The target is the flagellar protein FliT.

Target sequence: MNVQDLLEQLDVIEGRLERSFCQGRFDTFNQLLSDRLVLLKQARQLPDNECLFQHAREQSARWKELLAKTIHDQRQRQEQNRKIKGYGRGGVRPGRVLNRSV

Starting minibinder sequence: MSELEKAVEEFREAYLKFKAIMEKKGKKIDDIEEILDDLKKGIGYAYFRLELADIIAITDDLTEEEKKIIEKMEKLGEKIIKLLKEQ

Co-folded model of the target and the binder:
Amino acid sequence: MNVQDLLEQLDVIEGRLERSFCQGRFDTFNQLLSDRLVLLKQARQLPDNECLFQHAREQSARWKELLAKTIHDQRQRQEQNRKIKGYGRGGVRPGRVLNRSV
Amino acid sequence: MSELEKAVEEFREAYLKFKAIMEKKGKKIDDIEEILDDLKKGIGYAYFRLELADIIAITDDLTEEEKKIIEKMEKLGEKIIKLLKEQ
């Protein structure tokens, strides 16, 4: 198997990562990351692999950014859920929300 | 401390050691400490898996000791996945 064959397989996995991410199927997403790791380990054993790894790192940076945004949104949702659970304390308190005109 | 928490802390220690070695070599390794702290709270684990894969991708010029640190991180990553599924 050569670098071009592995790059093609890596691109197939990237498409599946995109679909599972959009569907919110993070168990599937994590399994695909395991499959991706296997391909990267194989590519390390081949000559002339630098462009493949640069491509893989660029895709990884994009995924890390998207995952970080998703984690941030989950934190915001959990914070709002805590405020909703506080209804029984005599009303809704917005908390320390420092709203600014933008 | 739970088995999961112990595995995460062991991974964090290995990661920080590896990161320090790579930075001395002039290679940039992402700072994932904040994401590791969130590992138990949702999808932060996928971020962790991506960082592990990136570390493995740059290992072709490492010493045997450095390769063992990466192997330890890889084994701990697999253990963390297994423990998350069992909880």

All structures and mutation effects described here are computed, not measured in an experiment.

The first design applies Y47->M + D54->L to the binder's third helix and is expected to be a much weaker binder. Originally, Y47 rests against target K64 and L67, while D54 hydrogen-bonds to target S60 and forms a salt bridge with K64. Leucine can make neither polar bond, which may contribute, but the mutant complex cannot be modelled reliably. The starting sequence remains the current lead.

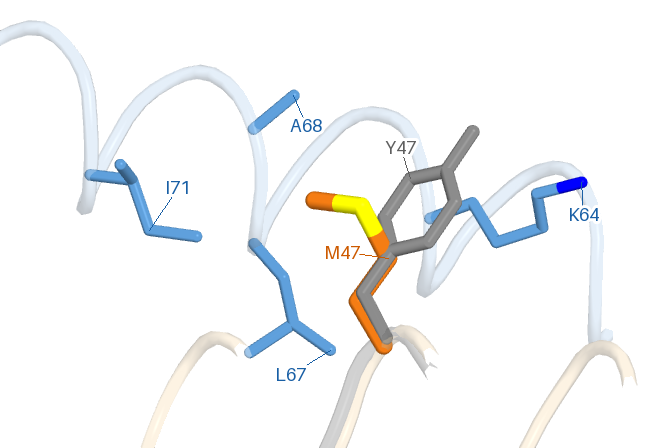
Y47->M beside target K64, L67, A68 and I71, with the old side chain gray, the new one orange and target residues blue. Only one of the repeated predictions is pictured each time, with dashes for its possible hydrogen bonds; the text counts only contacts that most of the models share.

E51->G + A57->L, in the same helix, is predicted to impair binding. E51 pairs with target K64, and A57 touches target F53. No dependable pose emerges, but glycine removes a charge and tends to loosen helices, while leucine may crowd a space suited to alanine.

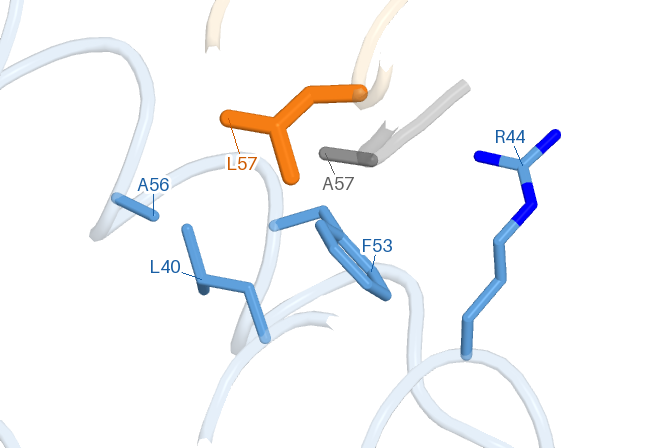
A57->L near target L40, R44, F53 and A56.

D54->M alone is disfavored by the calculation. Methionine cannot reproduce the aspartate's polar bonds to target S60 and K64. That is a plausible cost, although the binder's placement is too uncertain to show what methionine does instead.

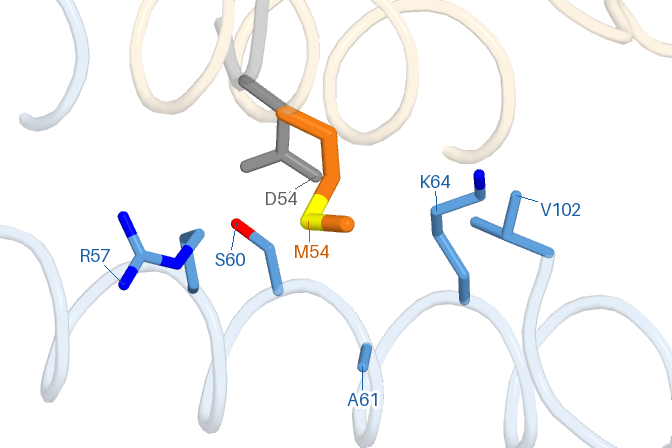
D54->M with target R57, S60, A61 and K64.

D38->Y + Y47->T is predicted to weaken binding. D38, in the second helix, forms a salt bridge with target R75 that neutral tyrosine cannot keep. Threonine at 47 offers less surface to target K64 and L67. Either loss could matter, and there is no trustworthy pose to inspect.

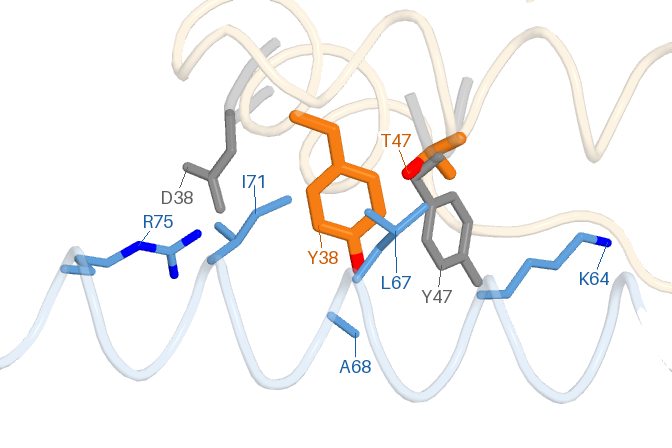
D38->Y + Y47->T beside target K64, L67, I71 and R75.

R49->K + D54->M, both in the third helix, comes out ahead in the prediction. Like the arginine, K49 contacts target L33 and hydrogen-bonds to S34, but it also reaches target L37 and bonds to the backbone of N30. M54 trades polar bonds for packing against target R57, S60 and A61.

Since D54->M alone was disfavored, lysine makes the difference in this background, though whether it needs M54 is untested. A mutation that loses alone can still belong to a favored pair. Both enter the current lead.

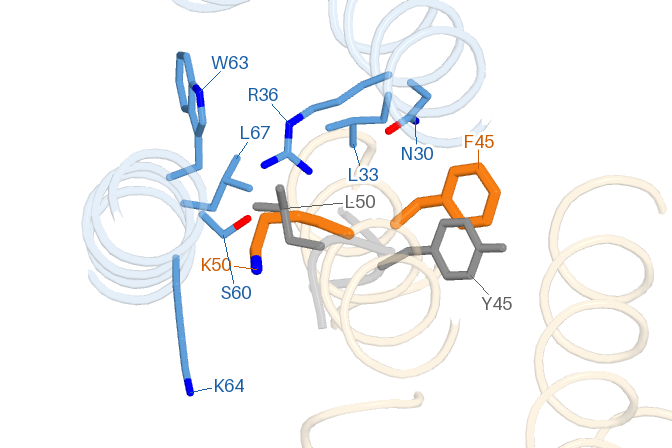
L50->K + Y45->F, from a separate design, near target N30, L33, W63 and K64.

That pair is compared with the starting sequence because the design immediately preceding it, I43->V + Y45->F + L50->K + E74->Q, is strongly disfavored by the calculation and gives no reliable pose. Binder L50 sits among target L33, S60, W63 and K64, where burying a lysine is probably costly. However, that design also shortens loop residue I43, which touches target F26, L67, T70 and I71, removes the salt bridge from E74 to target K41, and alters Y45, which grazes target N30. No single mutation can be blamed, and none of the four is kept.

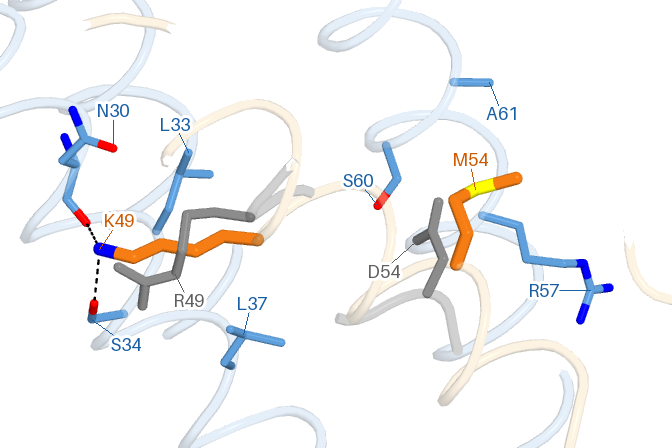
R49->K + D54->M with target N30, L33, S34, L37, R57, S60 and A61.

A46->M, early in the third helix, is predicted to improve binding. Alanine touches target F29 and makes a backbone hydrogen bond to N30, whereas methionine spreads across target F26, F29, N30 and L33. Its flexible side chain appears to fill a largely hydrophobic patch that alanine leaves uncovered. M46 joins the current lead.

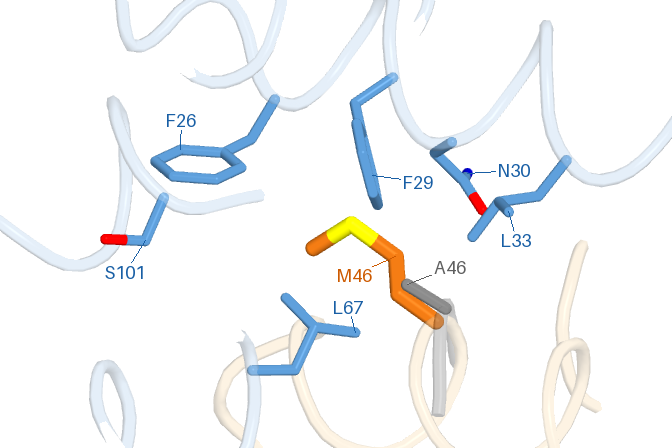
A46->M against target F26, F29, N30 and L33.

The L50->Y design is expected to be a much weaker binder. Leucine nestles among target L33, S60, W63, K64 and L67. The mutant cannot be placed with confidence, but a rigid ring with a polar tip may fit this enclosed site poorly.

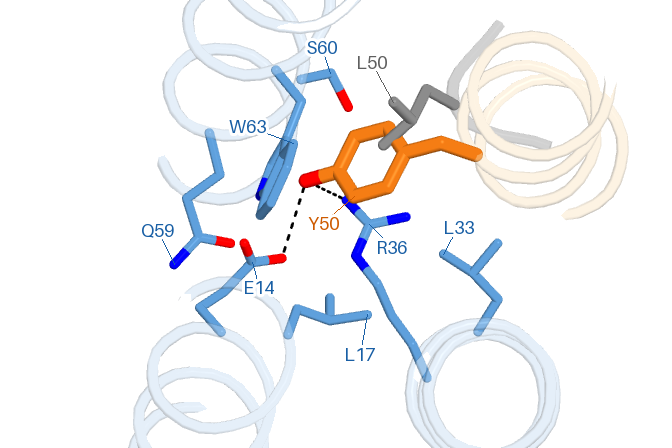
L50->Y among target L33, R36, S60 and W63.

I43->F, in the loop before the third helix, is predicted to strengthen binding. In the current lead, isoleucine touches target L67, T70 and I71. Phenylalanine keeps these and adds target F26 and Q74, suggesting that this patch has room for a broad aromatic face. F43 is carried forward.

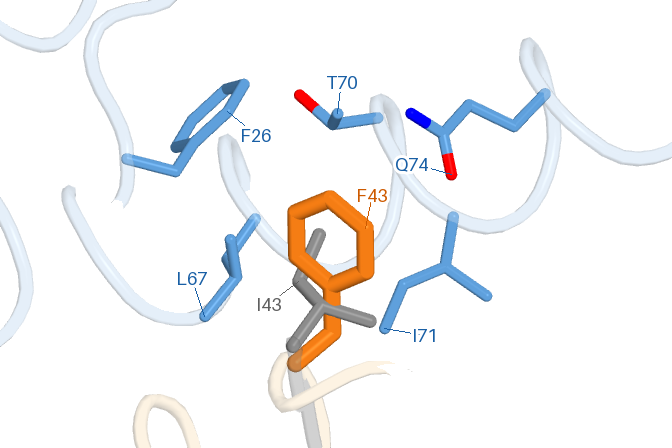
I43->F beside target F26, L67, T70, I71 and Q74.

K49->L comes out far behind in the prediction. Lysine hydrogen-bonds to target N30 and S34 while its carbon chain lies along L33 and L37. Leucine retains only the contact with target L33, so the site seems to need both reach and a polar tip.

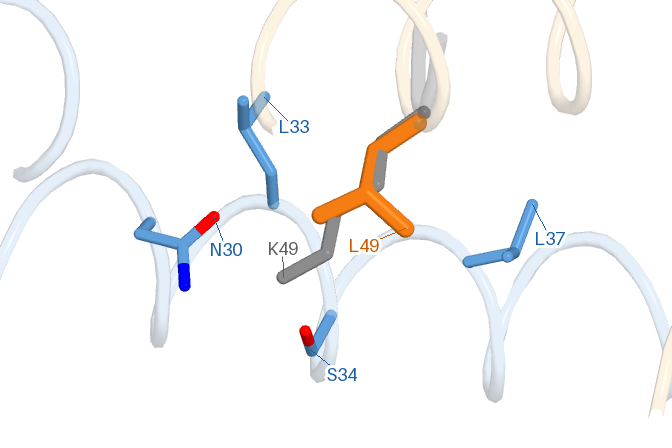
K49->L with target N30, L33, S34 and L37.

Y47->M + A57->E is predicted to impair binding severely. M47 keeps the tyrosine's contacts with target K64 and L67. E57 still touches target F53 and R57, and its new contacts include a salt bridge to target R36 and a hydrogen bond to S60. These gains do not explain the result. Burying a carboxylate may cost more than its bonds repay, and binder K49 and M54 both lose some packing.

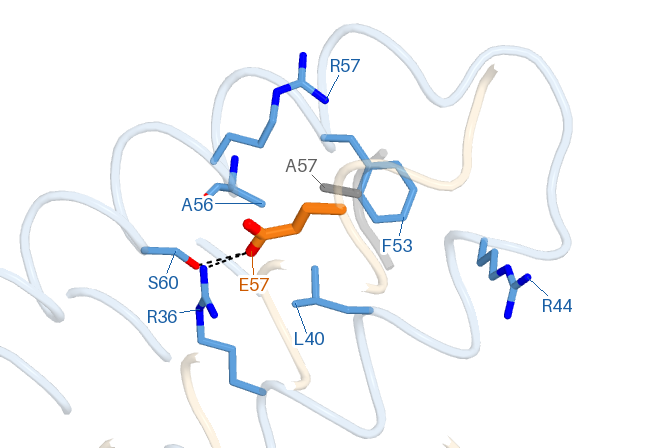
A57->E among target R36, L40, F53, R57 and S60.

L50->Y, now tried with F43 present, is again heavily disfavored by the calculation. Leucine here contacts target L33, W63 and K64, and tyrosine again yields no credible pose. The loop mutation apparently does nothing to make room for it.

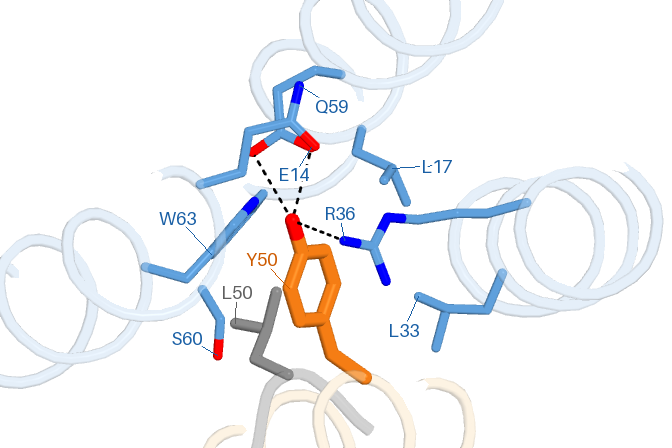
L50->Y near target L17, L33, R36 and W63.

F43->L + I56->F is predicted to weaken binding greatly. Of the phenylalanine's broad patch, L43 retains only target I71. Near the end of the third helix, I56 touches target L40, K41, R44 and F53. F56 shifts toward target L37, giving up L40, F53 and a backbone hydrogen bond to R44. Poorer fit at either position could be responsible.

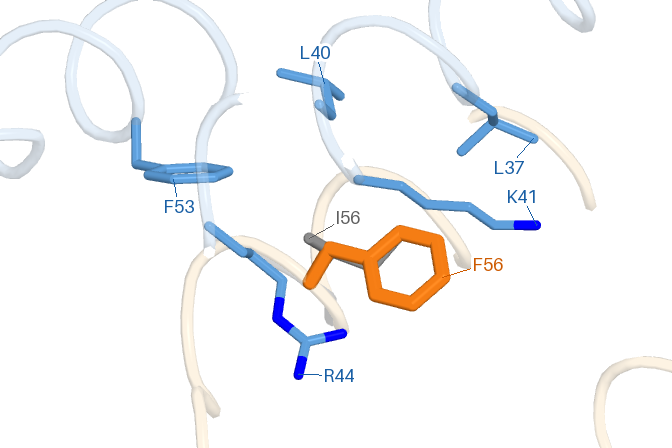
I56->F beside target L37, L40, K41, R44 and F53.

With K49->R + I56->V, the design is expected to be a far weaker binder. Arginine preserves the hydrogen bonds to target N30 and S34 but loses L37. The shorter valine only brushes target L37 and R44, without the isoleucine's packing or backbone bond. Keeping the polar bonds at 49 seems insufficient when nearby packing is lost.

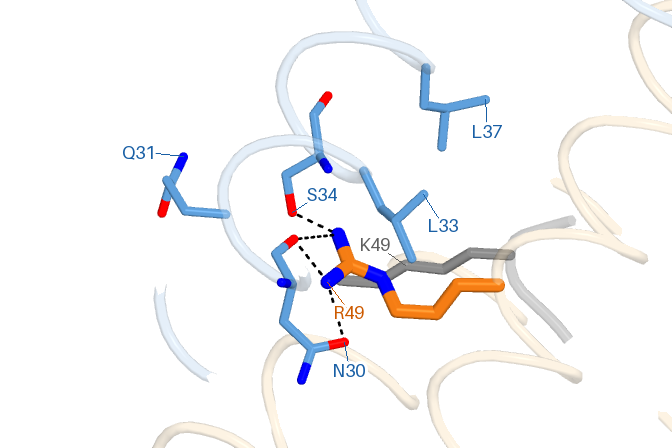
K49->R with target N30, L33, S34 and L37.

Y45->I + Y47->M + D61->G + K85->E is favored by the calculation. M47 adds target A68 to its contacts with K64 and L67. I45, like the tyrosine, only grazes target N30, loop position 61 has no lasting contact before or after, and E85 in the fourth helix comes just within reach of target N30 and S34.

Elsewhere, binder I58 gains a backbone hydrogen bond to target R44 and T59 meets target F53, while I56 loses some packing. Y47->M also appeared in two disfavored designs, and no single mutation can take the credit. All four enter the current lead.

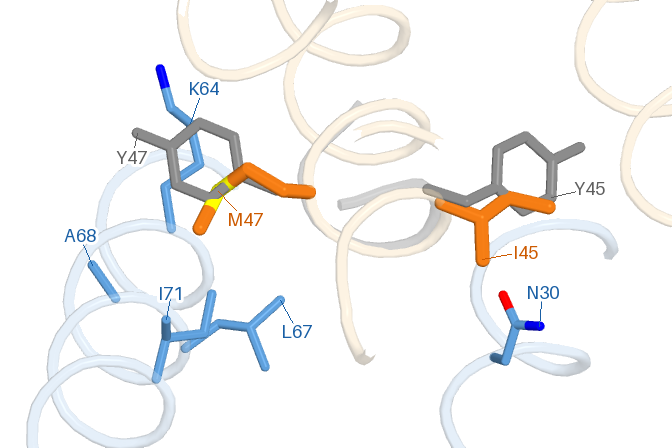
Y45->I + Y47->M near target N30, K64, L67 and A68.

F43->H leaves predicted binding about unchanged. Phenylalanine covers target F26, L67, T70 and I71, whereas histidine meets N99 and R100 near the target's C-terminus. The new contacts may offset the lost ones, but the current lead keeps F43.

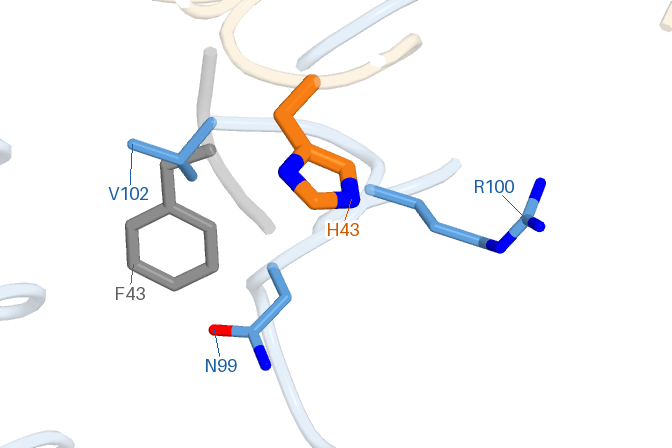
F43->H with target N99, R100 and V102, the old binder superimposed on the new pose.

E34->Q, in the second helix, comes out roughly level in the prediction. Glutamate only skims target R75 and glutamine makes no persistent contact, so this peripheral charge probably matters little. E34 stays.

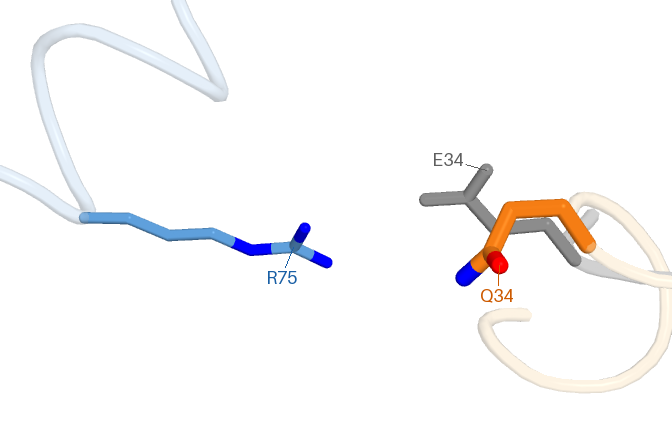
E34->Q near target R75.

The best design carries I43->F + Y45->I + A46->M + Y47->M + R49->K + D54->M + D61->G + K85->E. It is expected to be a much stronger binder than the starting sequence, and its interface is modelled with confidence.

Final sequence: MSELEKAVEEFREAYLKFKAIMEKKGKKIDDIEEILDDLKKGFGIMMFKLELAMIIAITDGLTEEEKKIIEKMEKLGEKIIKLLEEQ

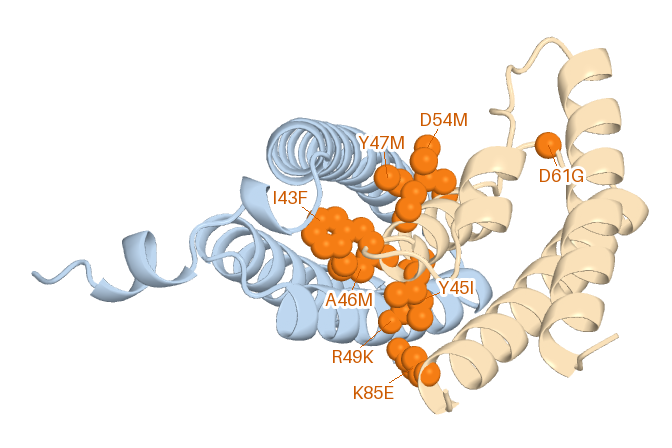
The final complex, with the target pale blue, the binder pale orange and the mutated side chains as orange spheres.

Against FliT, the predictions favor an interface carried by the binder's third helix and its flanking loops. They favor phenylalanine at 43 and methionine at 46, covering the hydrophobic surface around target F26, F29, L33, L67 and I71, although histidine at 43 is tolerated with different contacts. Position 49 does best with lysine, which combines hydrogen bonds to target N30 and S34 with packing along L33 and L37. Methionines at 47 and 54 fit, but are favored only in combination with other mutations.

The favored designs all keep L50 against target W63, and I56 and a small A57 toward target R44 and F53. In the best one, binder D30 and E51 pair with target K64, and binder E78 with target K41. The predictions argue most directly against tyrosine at 50 and leucine at 49. With less certainty, because these came alongside other mutations, they also discourage lysine at 50, leucine at 43, valine or phenylalanine at 56, and larger side chains at 57.